Scientist: The target is an HMA domain-containing protein from Thiohalomonas denitrificans: MVESVSRGFRLREVNDSAIGVAQSLPGVLAARNAGAGKLKVTYDIAETDYRTLQEALRRHGYPGPTGRLQRLRDSWYQFQDENRRANLEHKPACCSKPPPGASRRK

The starting design is an 84-residue minibinder: EEFEFSGRRVVEVELEFPGDKKVRAYVQAYEDGHSHALFQLENGEAYIVGDEYAPEPFKIPDVPVRYVDIDELLDIIEAFIAAQ

This is the structural model for those sequences.
């Protein structure tokens, strides 16, 4: 089963070309124009993440805005994606403790 | 420290905007992949973004707190900055 999220990518221009580019990126399941300069992208968190997709869009000619509030949005989405991906990979949190019986040698 | 979340379980961040406007954020990640952030504006209002299924949501006994999405939060912060 696929673990997916949907997030709005703010672009200077959202047109059919931008949608087509997003739909072609690895891990993207759907992309649509959500209005108000927002490209709504649904993606597989195991295959990609917010910053990877944002960079790919930028490379294809679709950079997003800059500014303090945009950096906050970017950081929040990426933080959420990293936490979800880490959970899928079963990475322990820094304070995780294994069951006591796991340390037995032979 | 500025606007970057490092992936740490709990991070306290202070965000400063023009006009001496400040917003404080407390960011929490859980082992099940969920995360919350509590944003507190200098005017006393507080907002939570993040997953509703987190085991221990933030509690501030004397301050009303609303769950909002990140876009709504940013609109709120933008209005807060623009006020006076």
């Amino acid at each position: 089963m696929v673990e997916s999220v949907s997030r709005g990518f703010r672009l200077r221009e959202v047109n059919d070309s931008a949608i087509g580019v997003a739909q072609s990126l690895p891990g993207v399941l759907a992309a649509r124009n959500a209005g108000a300069g927002k490209l709504k992208v649904t993606y597989d968190i195991a295959e990609t993440d917010y910053r990877t997709l944002q960079e790919a869009l930028r490379r294809h000619g679709y950079p997003g805005p800059t500014g303090r509030l945009q950096r906050l949005r970017d950081s929040w989405y990426q933080f959420q994606d990293e936490n979800r991906r880490a959970n899928l990979e079963h990475k322990p949190a820094c304070c995780s403790k294994p069951p006591p019986g796991a340390s037995r040698r032979k | 420290e500025e606007f970057e979340f490092s992936g740490r379980r709990v991070v306290e961040v202070e965000l400063e905007f023009p006009g001496d406007k400040k917003v404080r954020a407390y960011v929490q990640a859980y082992e099940d992949g969920h995360s919350h952030a509590l944003f507190q504006l200098e005017n006393g209002e507080a907002y939570i973004v993040g997953d509703e299924y987190a085991p221990e949501p933030f509690k501030i006994p004397d301050v009303p707190v609303r769950y909002v999405d990140i876009d709504e939060l940013l609109d709120i912060i933008e209005a807060f900055i623009a006020a006076q």

Where do they meet?

Colleague: The binder's sheet and helix cover a helical stretch of the target that presents Leu69, Leu72, Trp76, Tyr77 and Phe79. Around this nonpolar patch lie the target's basic residues Arg10, Lys38, Arg68, Arg73 and Arg84. However plausible they seem, all the structures and binding effects here are computed, not measured.

Scientist: Asp71, in the binder's helix, forms salt bridges with target Arg10, Lys38 and Arg73. What does Asp71Leu do?

Colleague: It is predicted to be damaging. Leucine rests against Lys38 and Arg73, and the pose shifts. Nonpolar contact probably cannot make up for losing a negative charge among these positive side chains. The starting design remains the parent, the best so far, on which the next design is built.

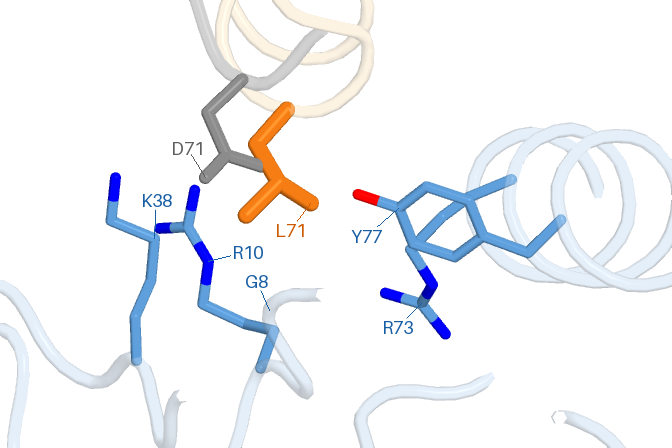
Asp71Leu near target Arg10, Lys38 and Arg73, with the old side chain gray, the new one orange and target residues blue. Each close-up shows one of several predicted models, with close polar atoms joined by dashes; a bond that most other predictions lack is treated as absent in the text.

Scientist: Glu2, in the binder's opening loop, has no lasting contact with the target. How about Glu2Tyr?

Colleague: Predicted binding is improved, so this becomes the parent. Tyrosine meets Ala102 in the target's tail. That small contact may help, but the binder also repositions, leaving the cause uncertain.

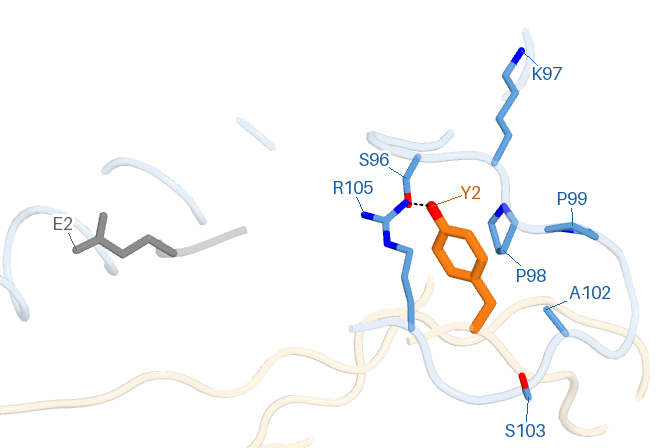
Glu2Tyr near target Pro98, Pro99 and Ala102, with the old binder laid onto the new pose.

Scientist: Ser35, on the binder's third strand, touches target Phe79 and hydrogen-bonds to Asn83. And Ser35Thr?

Colleague: That scores below the parent. Threonine touches Phe79, Gln80 and Asn83, and its hydrogen bond goes to Gln80. The backbone of binder Gly33 and His34 gains bonds to Asn83, while binder Phe39 loses target Leu72. The extra methyl may unsettle the sheet's fit, despite the added contacts.

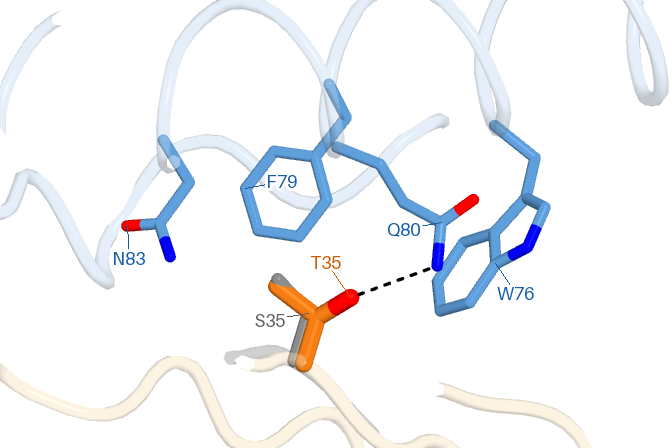
Ser35Thr beside target Phe79, Gln80 and Asn83.

Scientist: Suppose Ser35Thr comes with Glu12Arg and Leu74Ile. Glu12, on the first strand, makes no consistent contact, while helical Leu74 lies against target Leu69, Leu72 and Arg73.

Colleague: The combination is a poorer predicted binder. In a shifted pose, binder Arg12 finds no partner, Ile74 keeps leucine's neighbors, and Thr35 again bonds to target Gln80. Threonine could account for the loss, given its effect alone, but the other replacements aren't separately tested here.

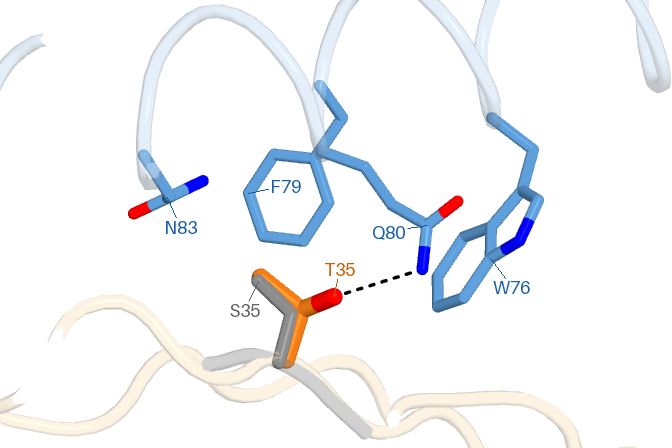
Ser35Thr in the combined design, with target Trp76, Phe79, Gln80 and Asn83.

Scientist: What about His34Ser, Ser35Thr and Pro57Arg? Next to Ser35, His34 grazes target Arg84, and Pro57 sits in a loop without regular target contact.

Colleague: Predicted binding is greatly reduced. The pose moves, the backbone of binder Gly33 and Ser34 bonds to target Asn83, Thr35 bonds to Gln80, and Arg57 engages nothing. The drop exceeds that of Ser35Thr alone, and these contacts don't show why.

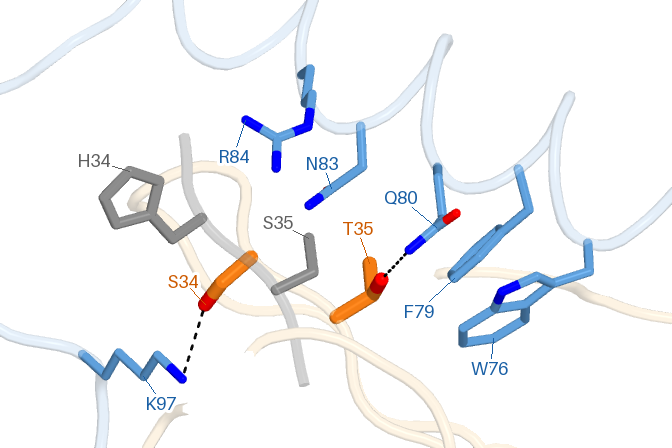
Ser35Thr and His34Ser near target Phe79, Gln80, Asn83 and Arg84.

Scientist: Take Tyr2Asn, Gly33Ser and Ile77Trp. Tyr2 touches target Ala102, Gly33 on the third strand skims Asn83, Arg84 and Asn87, and Ile77 in the binder's helix meets Leu69.

Colleague: This design scores far below the parent. No reliable pose emerges, so there are no new contacts to read. Tryptophan might crowd target Leu69, or serine might strain a backbone suited to glycine, but both are guesses.

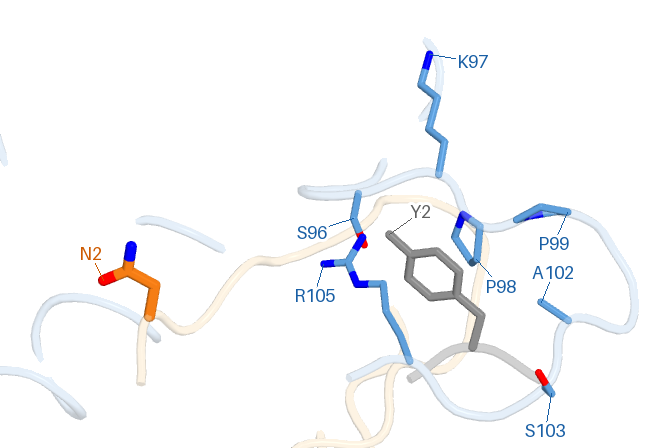
Tyr2Asn near target Pro98, Pro99 and Ala102, with the variant laid onto the earlier design's pose.

Scientist: And Pro57Arg by itself, at that loop position with no target partner?

Colleague: It is a poorer predicted binder. Arginine makes no stable contact either. The binder shifts, bringing its Ala29 and the backbone of Tyr30 and Gly33 to target Asn83. The contacts don't explain the loss; perhaps proline's rigidity helps shape the loop.

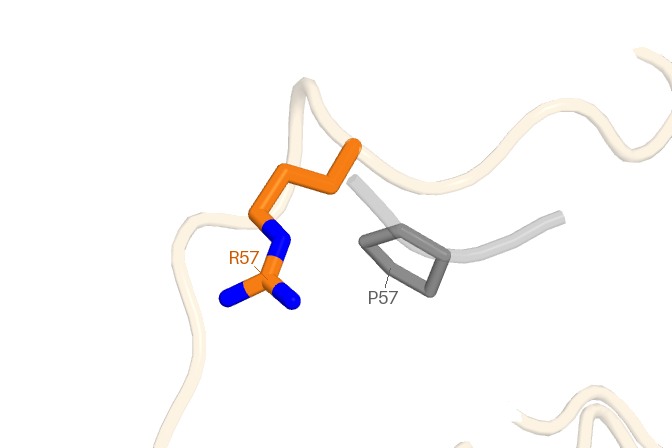
Pro57Arg, with the old binder laid onto the new pose and no target residue close enough to draw.

Scientist: Consider Val27Ser, Ser35Thr and Asp71Glu. Val27, on the second strand, shares target Phe79 with Ser35, and Asp71 pairs with the basic cluster.

Colleague: Together they are predicted to be severely damaging. Ser27 and Thr35 still touch Phe79, and Glu71 keeps target Arg10 and Arg73 but misses Lys38. As the pose changes, binder Leu15 loses target Leu72 and binder Asp32 loses Asn87, though backbone bonds to Asn83 form. The longer acid may fit less well, and serine is a polar partner for an aromatic ring, but the effects can't be separated.

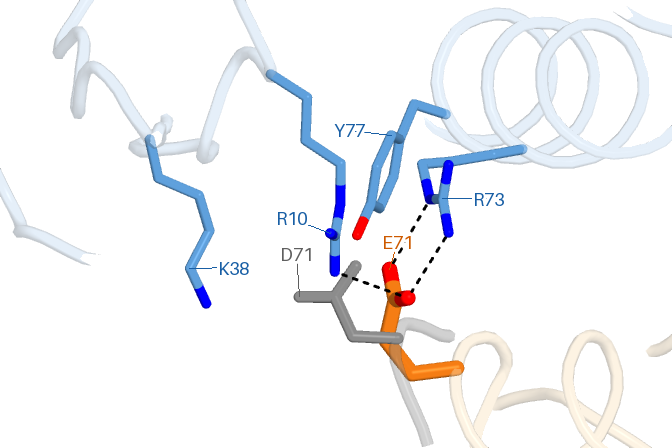
Asp71Glu with target Arg10, Lys38, Arg73 and Tyr77.

Scientist: How do Tyr2Asp, Glu31Ser and His34Ser fare? Tyr2 rests on target Ala102, loop residue Glu31 brushes Asn87, and His34 only just reaches Arg84.

Colleague: Predicted binding is essentially unchanged, and the parent stays. The pose shifts, Asp2 and Ser34 have no firm partners, and Ser31 lightly touches target Asn87 and Pro92. These positions seem peripheral, and even the Ala102 contact looks dispensable in this combination.

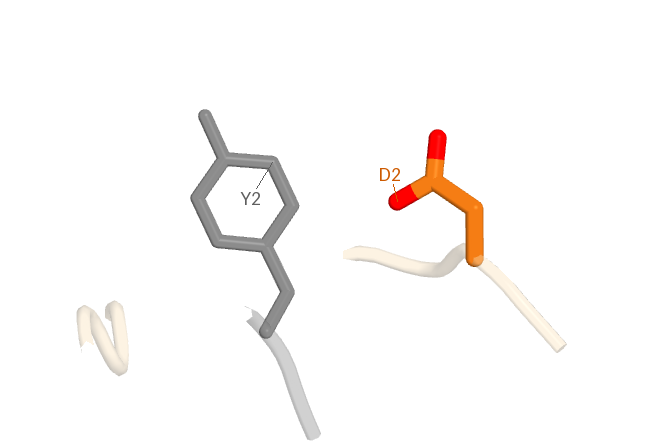
Tyr2Asp, with the old binder laid onto the new pose and no target residue near enough to show.

Scientist: Then there's Gly7Leu with Val27Ala and Leu74Ile. Gly7 is a loop residue without steady contact, Val27 lies on target Phe79, and Leu74 meets Leu69, Leu72 and Arg73.

Colleague: This set is predicted to be advantageous and joins Glu2Tyr in the new parent. Leu7 has no partner, while Ala27 and Ile74 keep the old ones. In the altered pose, binder Arg8 hydrogen-bonds to target Asn83 and touches Ala86, and binder Arg9 lies against Phe79. Recruiting the first strand plausibly explains the gain, though no single replacement can be credited.

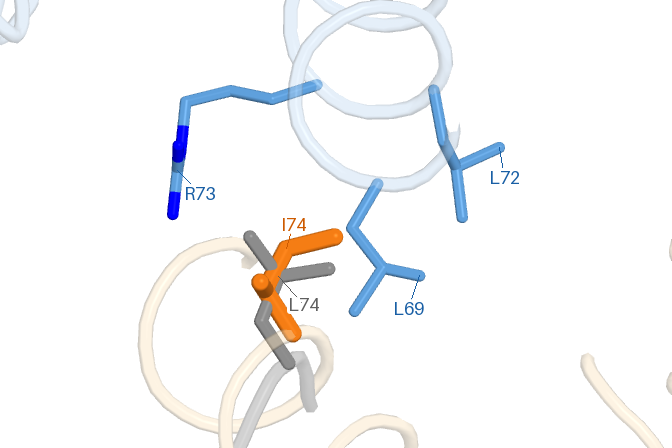
Leu74Ile beside target Leu69, Leu72 and Arg73, with the old binder laid onto the new pose.

Scientist: Glu1, at the binder's very tip, holds on to nothing in the target. What of Glu1Asp?

Colleague: It is predicted to be tolerated, with no gain to carry forward. Aspartate is equally unengaged, so shortening this acid presumably matters little.

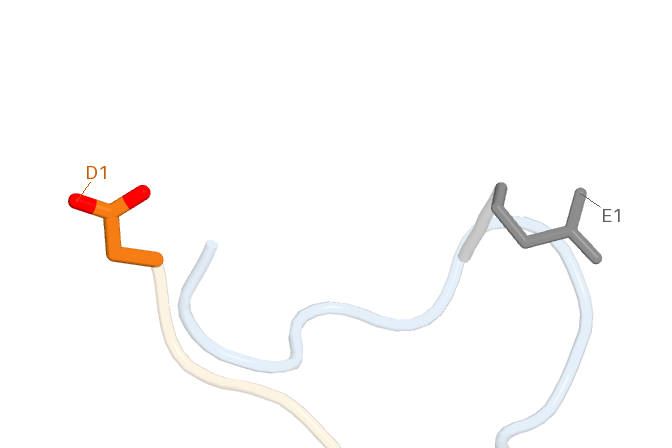
Glu1Asp, with the old binder laid onto the new pose and no target residue within drawing range.

Scientist: Ile70, in the binder's helix, nestles against target Arg73, Trp76 and Tyr77. What happens with Ile70His?

Colleague: Predicted binding is sharply reduced. Histidine hydrogen-bonds to Trp76 and Gln80 and still touches both aromatic rings, but leaves Arg73. The binder resettles: its Leu15 gains target Arg68 and its Ala27 gains Trp76, while Ser35 loses Trp76 and Phe79, and Ile74 loses Leu72. A rigid, polar ring probably fits this greasy spot poorly, even with new hydrogen bonds.

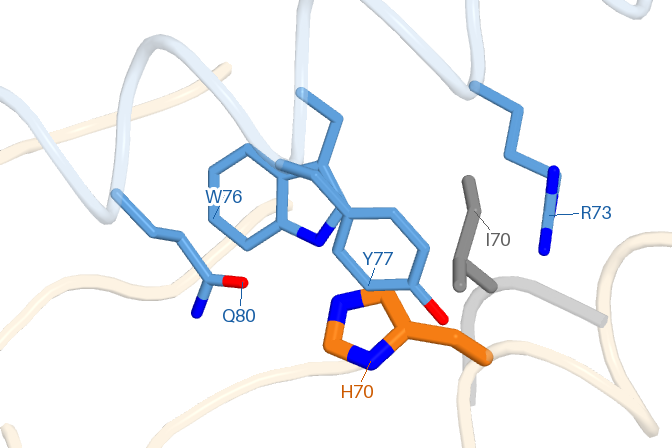
Ile70His among target Arg73, Trp76, Tyr77 and Gln80.

Scientist: What about Gln28Glu, Gly33Leu and Ala37Leu, all in the sheet? Gln28 grazes target Phe79, Gly33's backbone now bonds to Asn83, and Ala37 sits on Trp76.

Colleague: That is a much poorer predicted binder. Glu28 loses contact, Leu33 touches target Asn87 instead of bonding to Asn83, and Leu37 stays on Trp76. The pose moves, costing binder Arg8 its hold on Asn83 and Ala86, and binder Arg9 its salt bridge with target Glu82. The bulky leucines may prop the sheet away, though neither is tested alone.

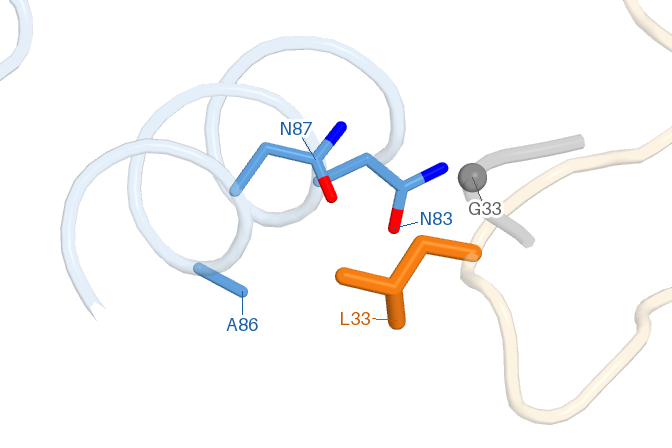
Gly33Leu near target Asn83, Ala86 and Asn87.

Scientist: In this parent, His34 also bonds to target Asn83 through its backbone. What does His34Ser do alone?

Colleague: It scores level with the parent and isn't retained. Serine keeps the bond, as one might expect when the main chain makes it. Binder Ser35 loses target Trp76, and binder Asp51 its salt bridge with Arg84, apparently at little net cost.

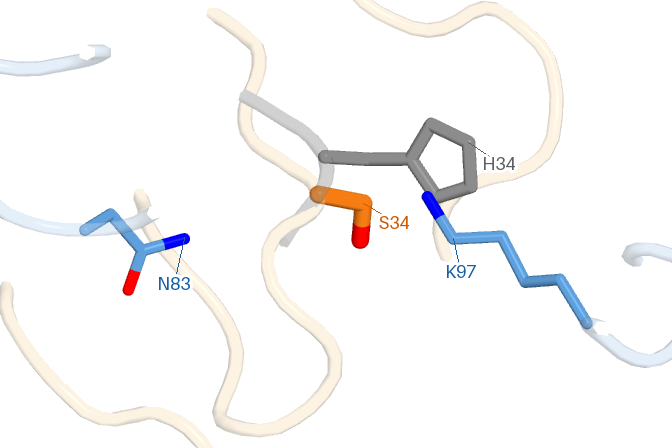
His34Ser with target Asn83 and Lys97.

Scientist: Tyr2 now makes only glancing contact with target Pro100. And Tyr2Pro?

Colleague: Predicted binding is about unchanged, so tyrosine stays. Proline has no lasting contact. Whatever lay behind the earlier gain, this parent doesn't seem to depend on the aromatic ring.

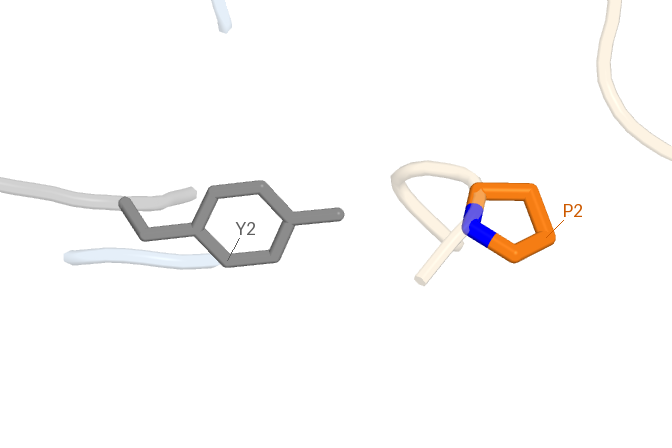
Tyr2Pro, with the old binder laid onto the new pose and no target residue close enough to appear.

Scientist: How about Ile70Met, where isoleucine meets target Arg73, Trp76 and Tyr77?

Colleague: Methionine is predicted to be tolerated, though it doesn't displace the parent. It keeps those neighbors and adds target Leu72, which binder Ile74 gives up. Binder Phe3 also picks up target Pro98. Unlike histidine, methionine is flexible and nonpolar, which probably lets it fill isoleucine's role.

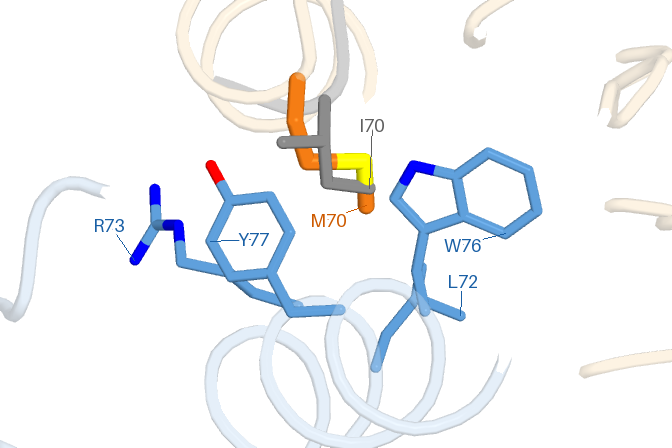
Ile70Met among target Leu72, Arg73, Trp76 and Tyr77.

Scientist: Asp71 still pairs with target Arg10, Lys38 and Arg73. What is predicted for Asp71Pro?

Colleague: It scores far below the parent. Proline makes no dependable contact, the pose slips, and binder Ile74 loses target Leu72 and Arg73. As with leucine, the missing charge is a likely cause, and proline may also distort the binder's helix.

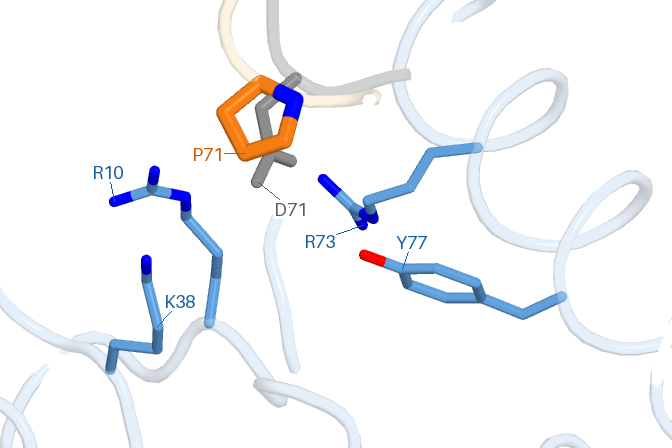
Asp71Pro near target Arg10, Lys38, Arg73 and Tyr77.

Scientist: Take Glu1Ile, Arg8Thr and Ile70Gln. Glu1 is free, Arg8 bonds to target Asn83 and touches Ala86, and Ile70 lies against Arg73, Trp76 and Tyr77.

Colleague: The trio is predicted to be very damaging, and the model cannot place the binder with confidence. A polar residue at binder position 70 would echo the histidine result, and threonine may lack arginine's reach, but neither explanation is isolated.

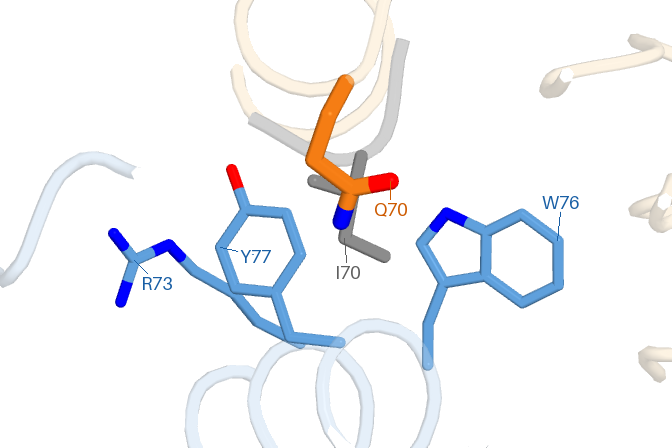
Ile70Gln with target Arg73, Trp76 and Tyr77.

Scientist: And Arg8His, Phe17Leu and Ala29Met? Arg8 engages target Asn83 and Ala86, Phe17 on the first strand covers Arg68 and Leu69, and Ala29 on the second meets Phe79 and Asn83.

Colleague: Predicted binding is heavily reduced. His8 loses contact, Leu17 scarcely reaches Arg68 and Leu69, and Met29 keeps alanine's partners. In the shifted pose, binder Arg9 and Val11 leave target Phe79, and Arg9 loses Glu82. The first strand seems to loosen at both ends, whether from shorter side chains there, methionine's bulk, or both.

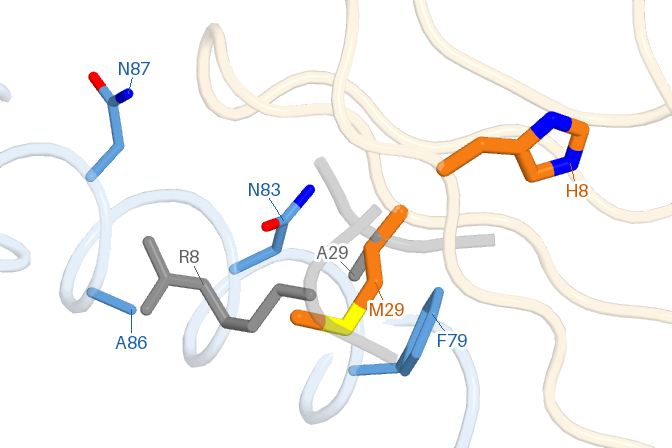
Ala29Met and Arg8His near target Phe79, Asn83, Ala86 and Asn87.

Scientist: Which design comes out best overall?

Colleague: The one carrying Glu2Tyr, Gly7Leu, Val27Ala and Leu74Ile. It is a far better predicted binder than the start, with a confidently modelled interface.

Its sequence is: EYFEFSLRRVVEVELEFPGDKKVRAYAQAYEDGHSHALFQLENGEAYIVGDEYAPEPFKIPDVPVRYVDIDELIDIIEAFIAAQ

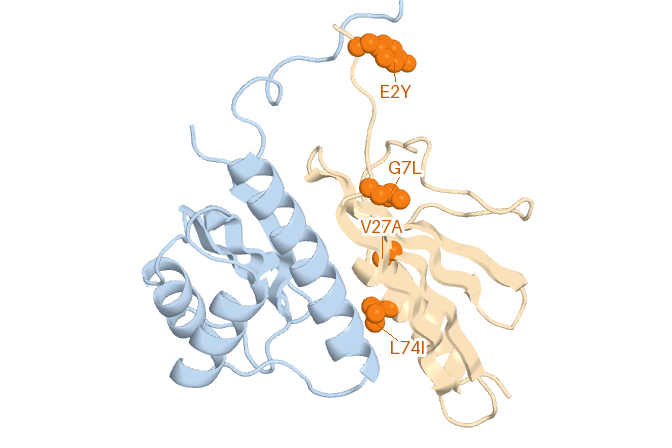
The whole final complex, with the target pale blue, the binder pale orange and side chains that differ from the start as orange spheres.

Scientist: So what does this target want from a binder?

Colleague: The predictions favor close nonpolar cover of target Leu69, Leu72, Trp76 and Tyr77. Binder position 70 suits isoleucine or methionine, supported by Leu15, Phe17, Phe39, Val49, Ile74 and Ile77. At binder position 71, they favor aspartate facing target Arg10, Lys38 and Arg73.

They also favor small side chains where the sheet meets target Trp76, Phe79 and Asn83, with binder Ala27, Ala29, Gly33, Ser35 and Ala37 leaving room for backbone hydrogen bonds. At the edge, binder Arg8 and Arg9 reach target Asn83 and Glu82. Apart from Ser35, the evidence for these preferences comes from combined replacements, so it is less certain.

Binder positions 1, 2 and 34 look fairly permissive. The predictions argue against removing the charge at 71, polar residues at 70, threonine at 35, arginine in place of Pro57, and added bulk on the sheet's contact face.